Reading an antibody interface with MTH_1615, edit by edit

The target is the DNA-binding protein MTH_1615 from Methanothermobacter thermautotrophicus: MTDLEEIRRKKMLELQQKAQQQAMEAEAQEQMRQQLEMQKKQIMMQILTPEARSRLANLRLTRPDFVEQIELQLIQLAQMGRVRSKITDEQLKELLKRVAGKKREIKISRK

The starting binder is an antibody Fv, numbered sequentially along each chain: VH: QVQLVQSGAEVKKPGASVKVSCKASGYTKYSSDVNWMRQAPGQGLEWMGWINLLTEEPKYADKFQGRVTFTLDTSISTAYMELSRLRSDDTAVYYCARSILPLGLLLYWGQGTLVTVSS VL: DVVMTQSPLSLPVTLGQPASISCRSSQSLVYNNGYISLHWYLQKPGQSPQLLIYKASTRASGVPDRFSGSGSGTDFTLKISRVEAEDVGVYYCMQGLQSSVTFGQGTKLEIK

The site lies on target helices, where hydrophobic M32, L36, L72 and I75 sit among glutamines and charged residues. All structures and binding effects here are computed, not measured. Each variant is compared with the parent, meaning the best design so far, and its edits carry forward only if it replaces that parent.

Q: Heavy-chain Y30 in CDR-H1 lies against target R33, L36, E37 and K40 and hydrogen-bonds to E37. Is Y to L at position 30 predicted to improve on the parent?

A: No, it is a slight step backward. Leucine keeps most of the packing and a backbone bond to target E68, but cannot hydrogen-bond to E37, which may be the cost.

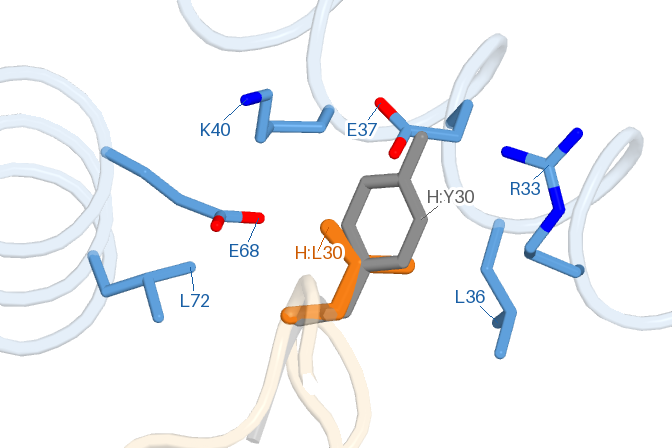
Heavy-chain Y to L at position 30, with the old side chain gray, the new one orange, and target residues including L36, E37 and K40 blue. These views use one predicted model apiece and draw its polar contacts as dashes; the discussion ignores those that don't recur across predictions.

Q: Heavy-chain I100 in CDR-H3 rests on target L36. Does I to V at position 100 give better predicted affinity?

A: No, about equal affinity. Valine still reaches L36, so the extra carbon seems dispensable.

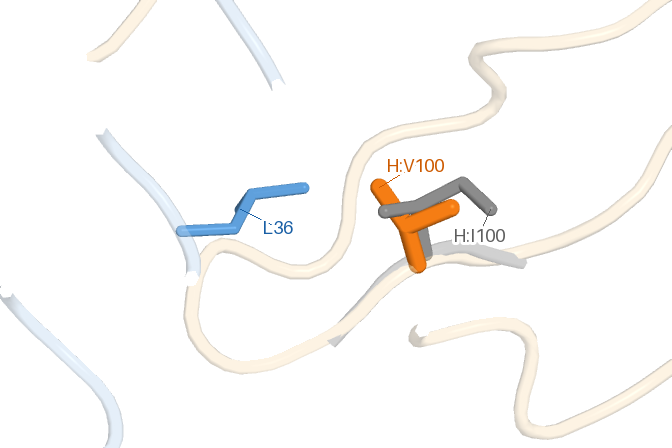
Heavy-chain I to V at position 100, beside target L36.

Q: Heavy-chain L54 in CDR-H2 contacts target Q69, Q73 and V99. Will L to I at position 54 let the modelled binder engage more strongly?

A: No, less strongly. Isoleucine trades target V99 for L72 and K103, while heavy-chain S31 and S32 lose contacts. Branching next to the backbone may fit poorly here.

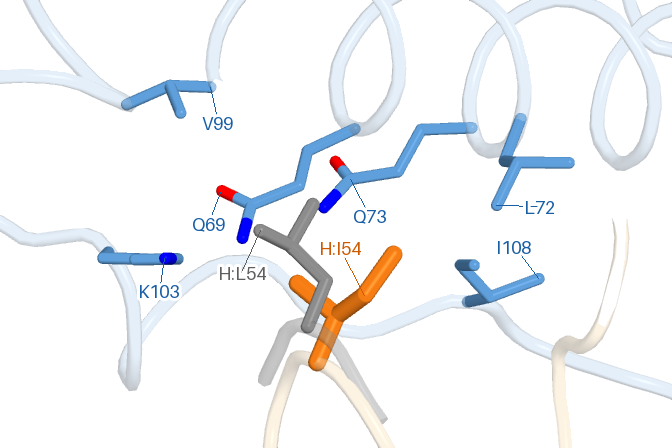
Heavy-chain L to I at position 54, with target Q69, L72, Q73, V99 and K103.

Q: Heavy-chain E56 in CDR-H2 has no lasting contact with the target. How does E to L at position 56 look for binding?

A: Poor; predicted binding deteriorates sharply. The binder cannot be placed reliably, so there are no contacts to explain the loss.

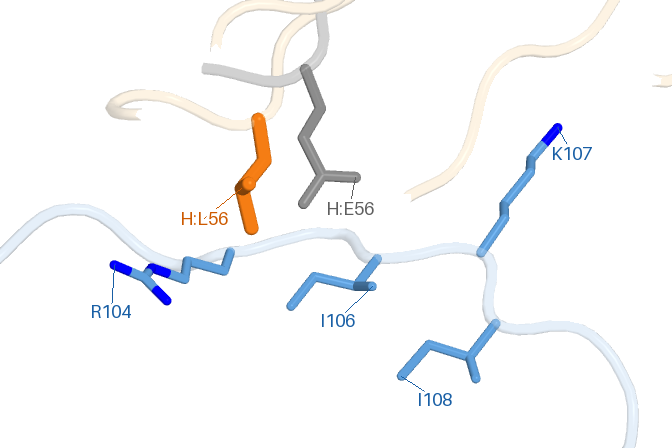
Heavy-chain E to L at position 56, near target R104, I106, K107 and I108.

Q: Heavy-chain L54 still sits against target Q69, Q73 and V99. Does L to Y at position 54 improve computed binding, or is it a liability?

A: Neither; it's neutral. Tyrosine meets target Q69 and L72, and the binder shifts, gaining hydrogen bonds to Q76 that may compensate. Tyrosine also gives up V99, so that loss alone is unlikely to explain the isoleucine result.

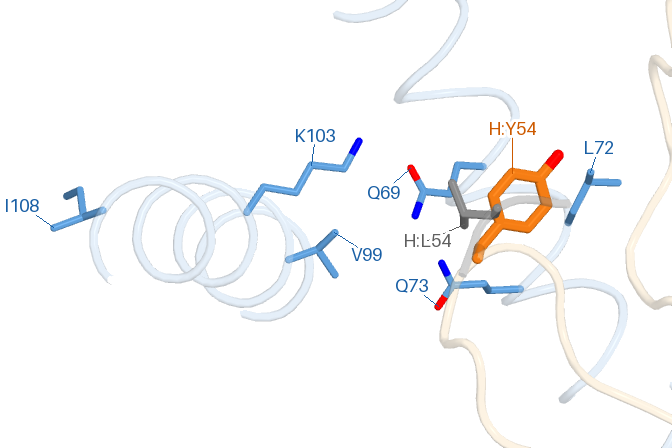
Heavy-chain L to Y at position 54, with target Q69, L72, Q73 and V99.

Q: Light-chain Y35 in CDR-L1 only grazes target Q39 and Q79. Is Y to S at position 35 predicted to be an improvement?

A: Yes, an improvement, and this variant becomes the parent. Serine just brushes target Q39, while heavy-chain D33 gains a hydrogen bond to target Q76. Removing a bulky, little-used ring may let the neighbouring loops settle better.

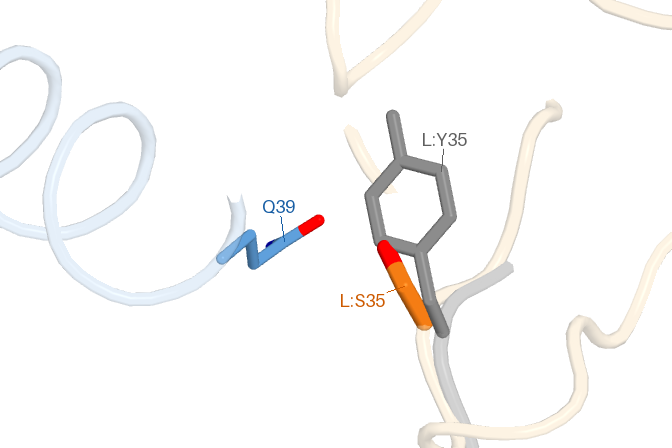
Light-chain Y to S at position 35, near target Q39, with the old binder laid onto the new pose.

Q: Heavy-chain S99 in CDR-H3 makes no consistent target contact. Does S to F at position 99 give better expected affinity than the parent has?

A: No, about equal affinity. Phenylalanine finds no partner on the target either, so its hydrophobic surface probably goes unused.

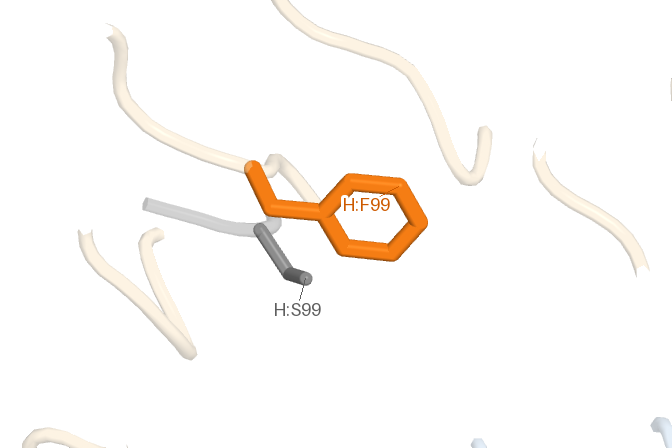
Heavy-chain S to F at position 99, with no target residue close enough to draw.

Q: Heavy-chain N52 in CDR-H2 hydrogen-bonds to target Q73 and Q76. Will N to T at position 52 let the binder engage more strongly?

A: No, it is predicted to engage about as strongly. Threonine only skims Q73, but heavy-chain Y27 gains bonds to target D65 and E68, possibly offsetting the loss.

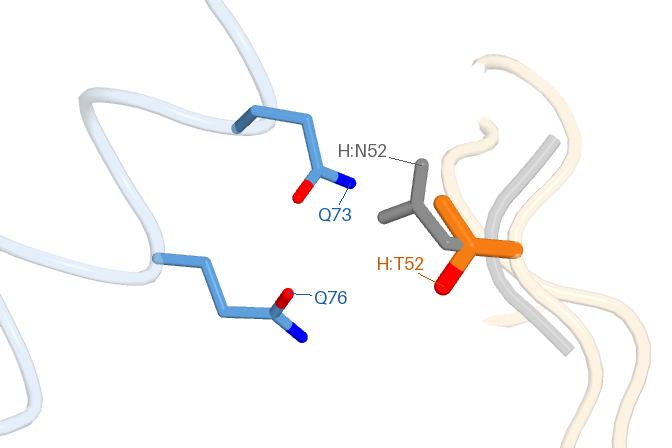
Heavy-chain N to T at position 52, with target Q73 and Q76.

Q: Heavy-chain S32 in CDR-H1 sits against target L72. How does S to M at position 32 look for binding?

A: Poor; computed binding is far weaker, and no trustworthy bound arrangement emerges. A spot where little serine already meets the helix probably lacks room for methionine.

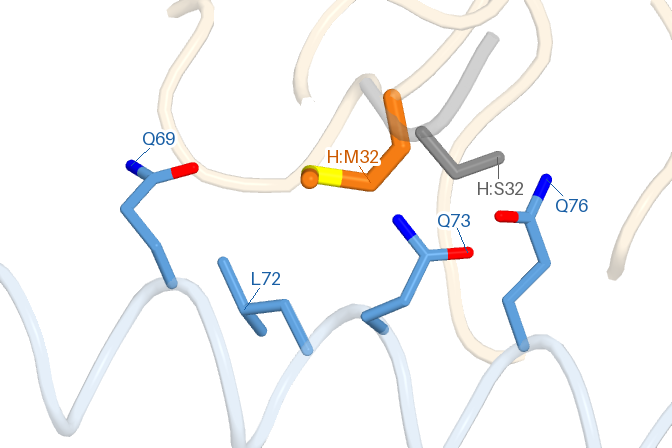
Heavy-chain S to M at position 32, with target Q69, L72, Q73 and Q76.

Q: Heavy-chain L101 in CDR-H3 nestles among target L72, I75 and Q76. Does L to Y at position 101 improve binding, or is it a liability?

A: It's a large predicted liability, leaving the binder's placement uncertain. The long, rigid ring may overfill a patch suited to an aliphatic side chain.

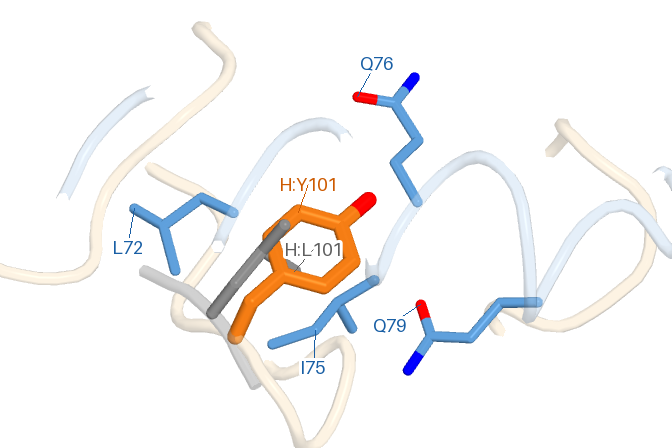
Heavy-chain L to Y at position 101, with target L72, I75, Q76 and Q79.

Q: In the current parent, heavy-chain Y30 touches target R33, L36 and E37 and hydrogen-bonds to E37. Is Y to L at position 30 predicted to be an improvement in this setting?

A: No, a large step backward. The E37 hydrogen bond goes again, and heavy-chain K29 also loses a salt bridge to that glutamate. Losing both may explain why the same edit costs more in this parent.

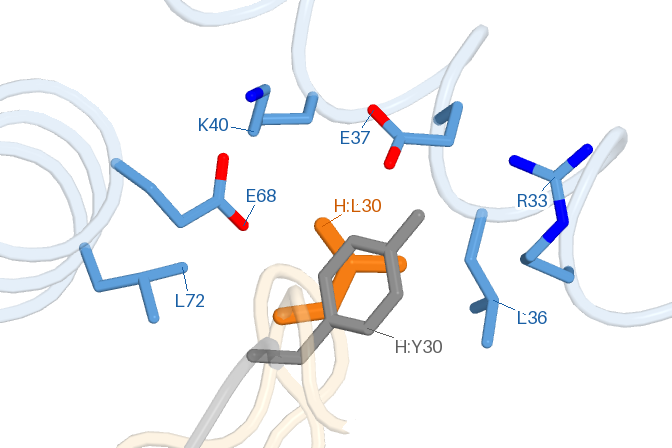
Heavy-chain Y to L at position 30, with target R33, L36, E37, K40 and E68.

Q: Light-chain S61 in CDR-L2 lightly brushes target E25, A28 and Q29. Does S to Y at position 61 give better modelled affinity?

A: No, about equal affinity. Tyrosine lies along target M24, E25 and A28 and bonds to the backbone of Q21. Extra contact at the rim apparently need not pay.

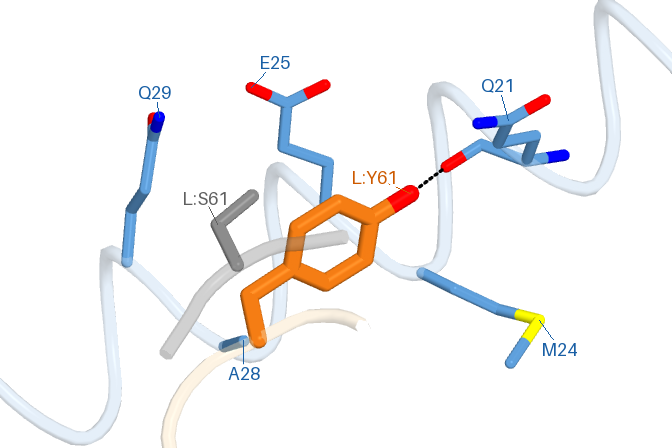
Light-chain S to Y at position 61, with target Q21, M24, E25 and A28.

Q: Heavy-chain D33 in CDR-H1 hydrogen-bonds to target Q76. Will D to E at position 33 let the binder engage more strongly?

A: No, it is expected to engage less strongly. The bond survives, but the binder moves and heavy-chain K29 loses its salt bridge to target E37. The longer side chain may keep its partner only by displacing the loop.

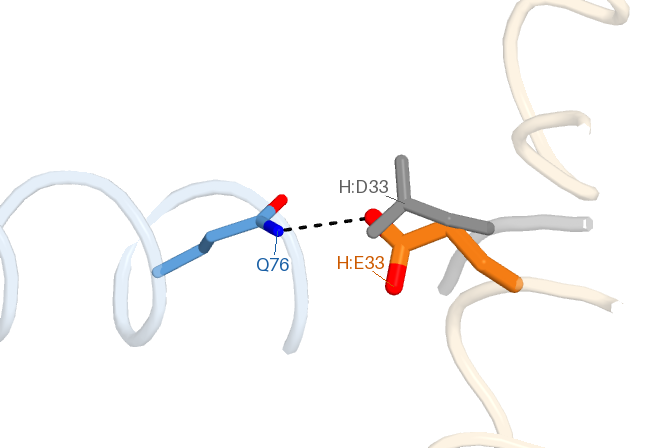
Heavy-chain D to E at position 33, beside target Q76.

Q: Light-chain Y31 in CDR-L1 leans on target Q79 and bonds to its backbone. How does Y to R at position 31 look for binding?

A: Promising: predicted binding improves, and this variant becomes the parent. Arginine stays against Q79 without the bond, and heavy-chain W50 now meets target Q76. A flexible side chain may ease the fit, though the contacts give no clear explanation.

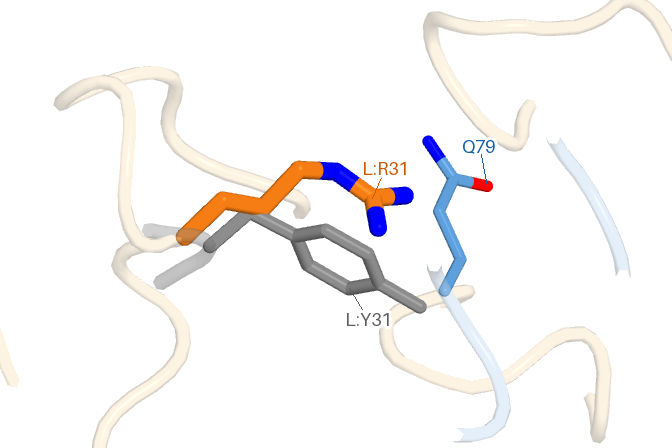
Light-chain Y to R at position 31, beside target Q79.

Q: Light-chain A60 in CDR-L2 scarcely reaches target A28. Does A to M at position 60 improve computed binding, or is it a liability?

A: Neither; it's neutral. Methionine reaches target M32 as heavy-chain L107 lets go of it, which looks like an even exchange.

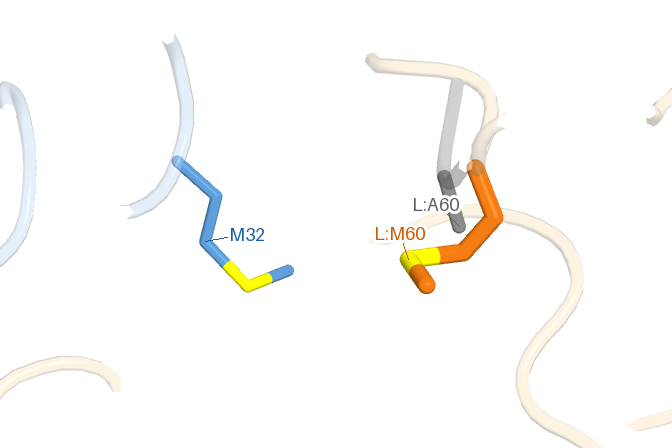
Light-chain A to M at position 60, beside target M32.

Q: Heavy-chain P102 in CDR-H3 fits among target L36, Q39, K40, I43 and I75, and its backbone bonds to Q79. Light-chain S61 bonds to the backbone of target E25. Is heavy-chain P to T at position 102, with light-chain S to V at position 61, predicted to be an improvement?

A: No, a large step backward, with no dependable model of the complex. Losing the rigid, well-enclosed proline is the likelier cause, but this variant cannot separate the edits.

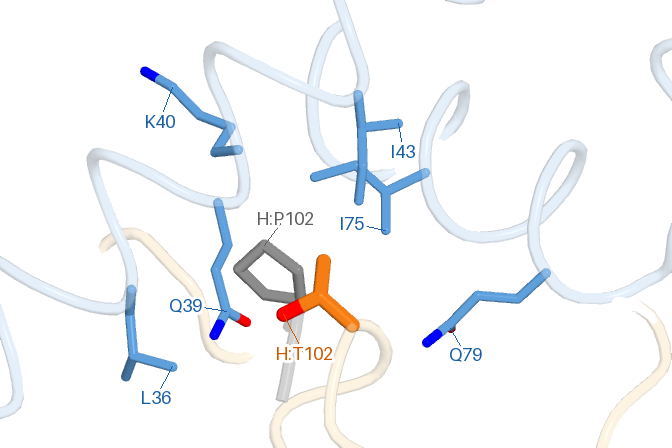
Heavy-chain P to T at position 102, with target L36, Q39, K40, I43, I75 and Q79.

Q: In CDR-H1, heavy-chain K29 forms a salt bridge with target E37 and touches E68, while heavy-chain Y30 contacts target L36 and bonds to E37. Do K to R at position 29 and Y to H at position 30 give better predicted affinity?

A: Yes, slightly better affinity, and both edits carry forward. Arginine pairs with E68, histidine keeps L36 and the E37 bond, and heavy-chain Y27 gains contact with target D65 and E68. The pair may suit this acidic patch better, though neither edit can be credited alone.

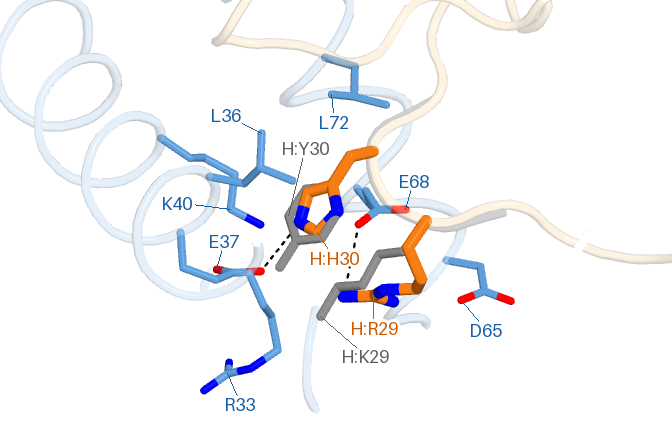
Heavy-chain K to R at position 29 and Y to H at position 30, with target L36, E37, D65 and E68.

Q: Heavy-chain H30 touches target L36 and bonds to E37, and heavy-chain L101 rests on target I75 and Q76. Will H to F at position 30 and L to V at position 101 let the modelled binder engage more strongly?

A: No, less strongly. Both new side chains touch more of the target, but the E37 bond disappears, as do the bonds from heavy-chain N52 to target Q73 and Q76. That fits a preference for a hydrogen-bond donor at position 30, although valine may share the blame.

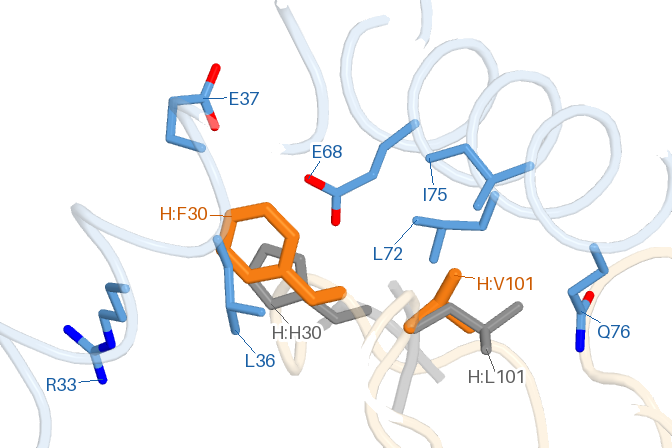
Heavy-chain H to F at position 30 and L to V at position 101, with target L36, E37, L72, I75 and Q76.

Q: Heavy-chain E56 has no settled target contact, and light-chain T58 in CDR-L2 grazes target Q31. How do E to Y at position 56 and T to Y at position 58 look for binding?

A: Unremarkable, with predicted binding about unchanged. The heavy-chain tyrosine meets target I106, and the light-chain one meets target Q31 and Q35. Heavy-chain Y27 releases target D65 and E68, perhaps cancelling those gains.

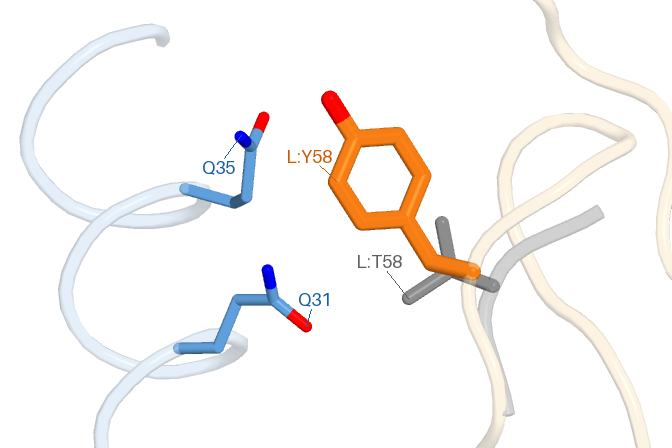
Light-chain T to Y at position 58, with target Q31 and Q35.

The best design overall carries light-chain Y to S at position 35 and Y to R at position 31, plus heavy-chain K to R at position 29 and Y to H at position 30. Its interface is modelled with confidence, and it is predicted to bind far better than the starting design.

Its sequence is: VH: QVQLVQSGAEVKKPGASVKVSCKASGYTRHSSDVNWMRQAPGQGLEWMGWINLLTEEPKYADKFQGRVTFTLDTSISTAYMELSRLRSDDTAVYYCARSILPLGLLLYWGQGTLVTVSS VL: DVVMTQSPLSLPVTLGQPASISCRSSQSLVRNNGSISLHWYLQKPGQSPQLLIYKASTRASGVPDRFSGSGSGTDFTLKISRVEAEDVGVYYCMQGLQSSVTFGQGTKLEIK

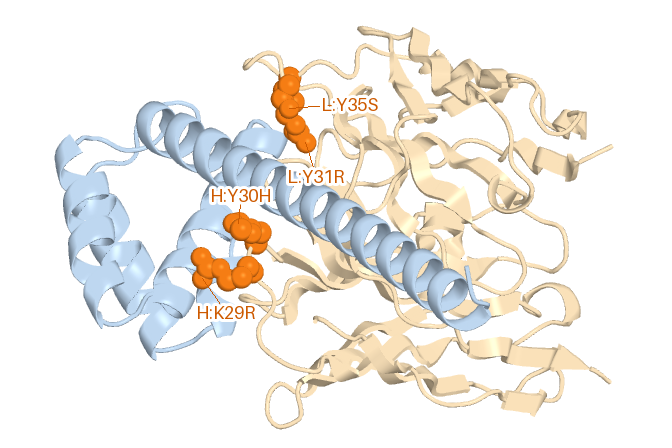
The whole final complex, with the target pale blue, the binder pale orange, and side chains that differ from the start as orange spheres.

For this target, the predictions favor a compact hydrophobic CDR-H3. Heavy-chain I100, L101, P102, L103 and L107 cover target M32, L36, I43 and I75. Valine serves as well at position 100, but tyrosine at 101 is best avoided, and keeping the proline at 102 is prudent.

Around that core, they favor polar side chains of the proper length. On the heavy chain, these are a donor such as histidine or tyrosine at 30 for target E37, a basic residue at 29 for the acidic patch, and aspartate over glutamate at 33 for target Q76. Heavy-chain position 32 fares better with serine than methionine, 54 with leucine or tyrosine than isoleucine, and 56 with glutamate than leucine.

On the light chain, the predictions prefer serine at 35 and arginine at 31 to tyrosines beside target Q39 and Q79. Larger side chains in CDR-L2 add contact without a predicted gain, so a snug core and well-placed hydrogen bonds appear to matter more than a wider footprint.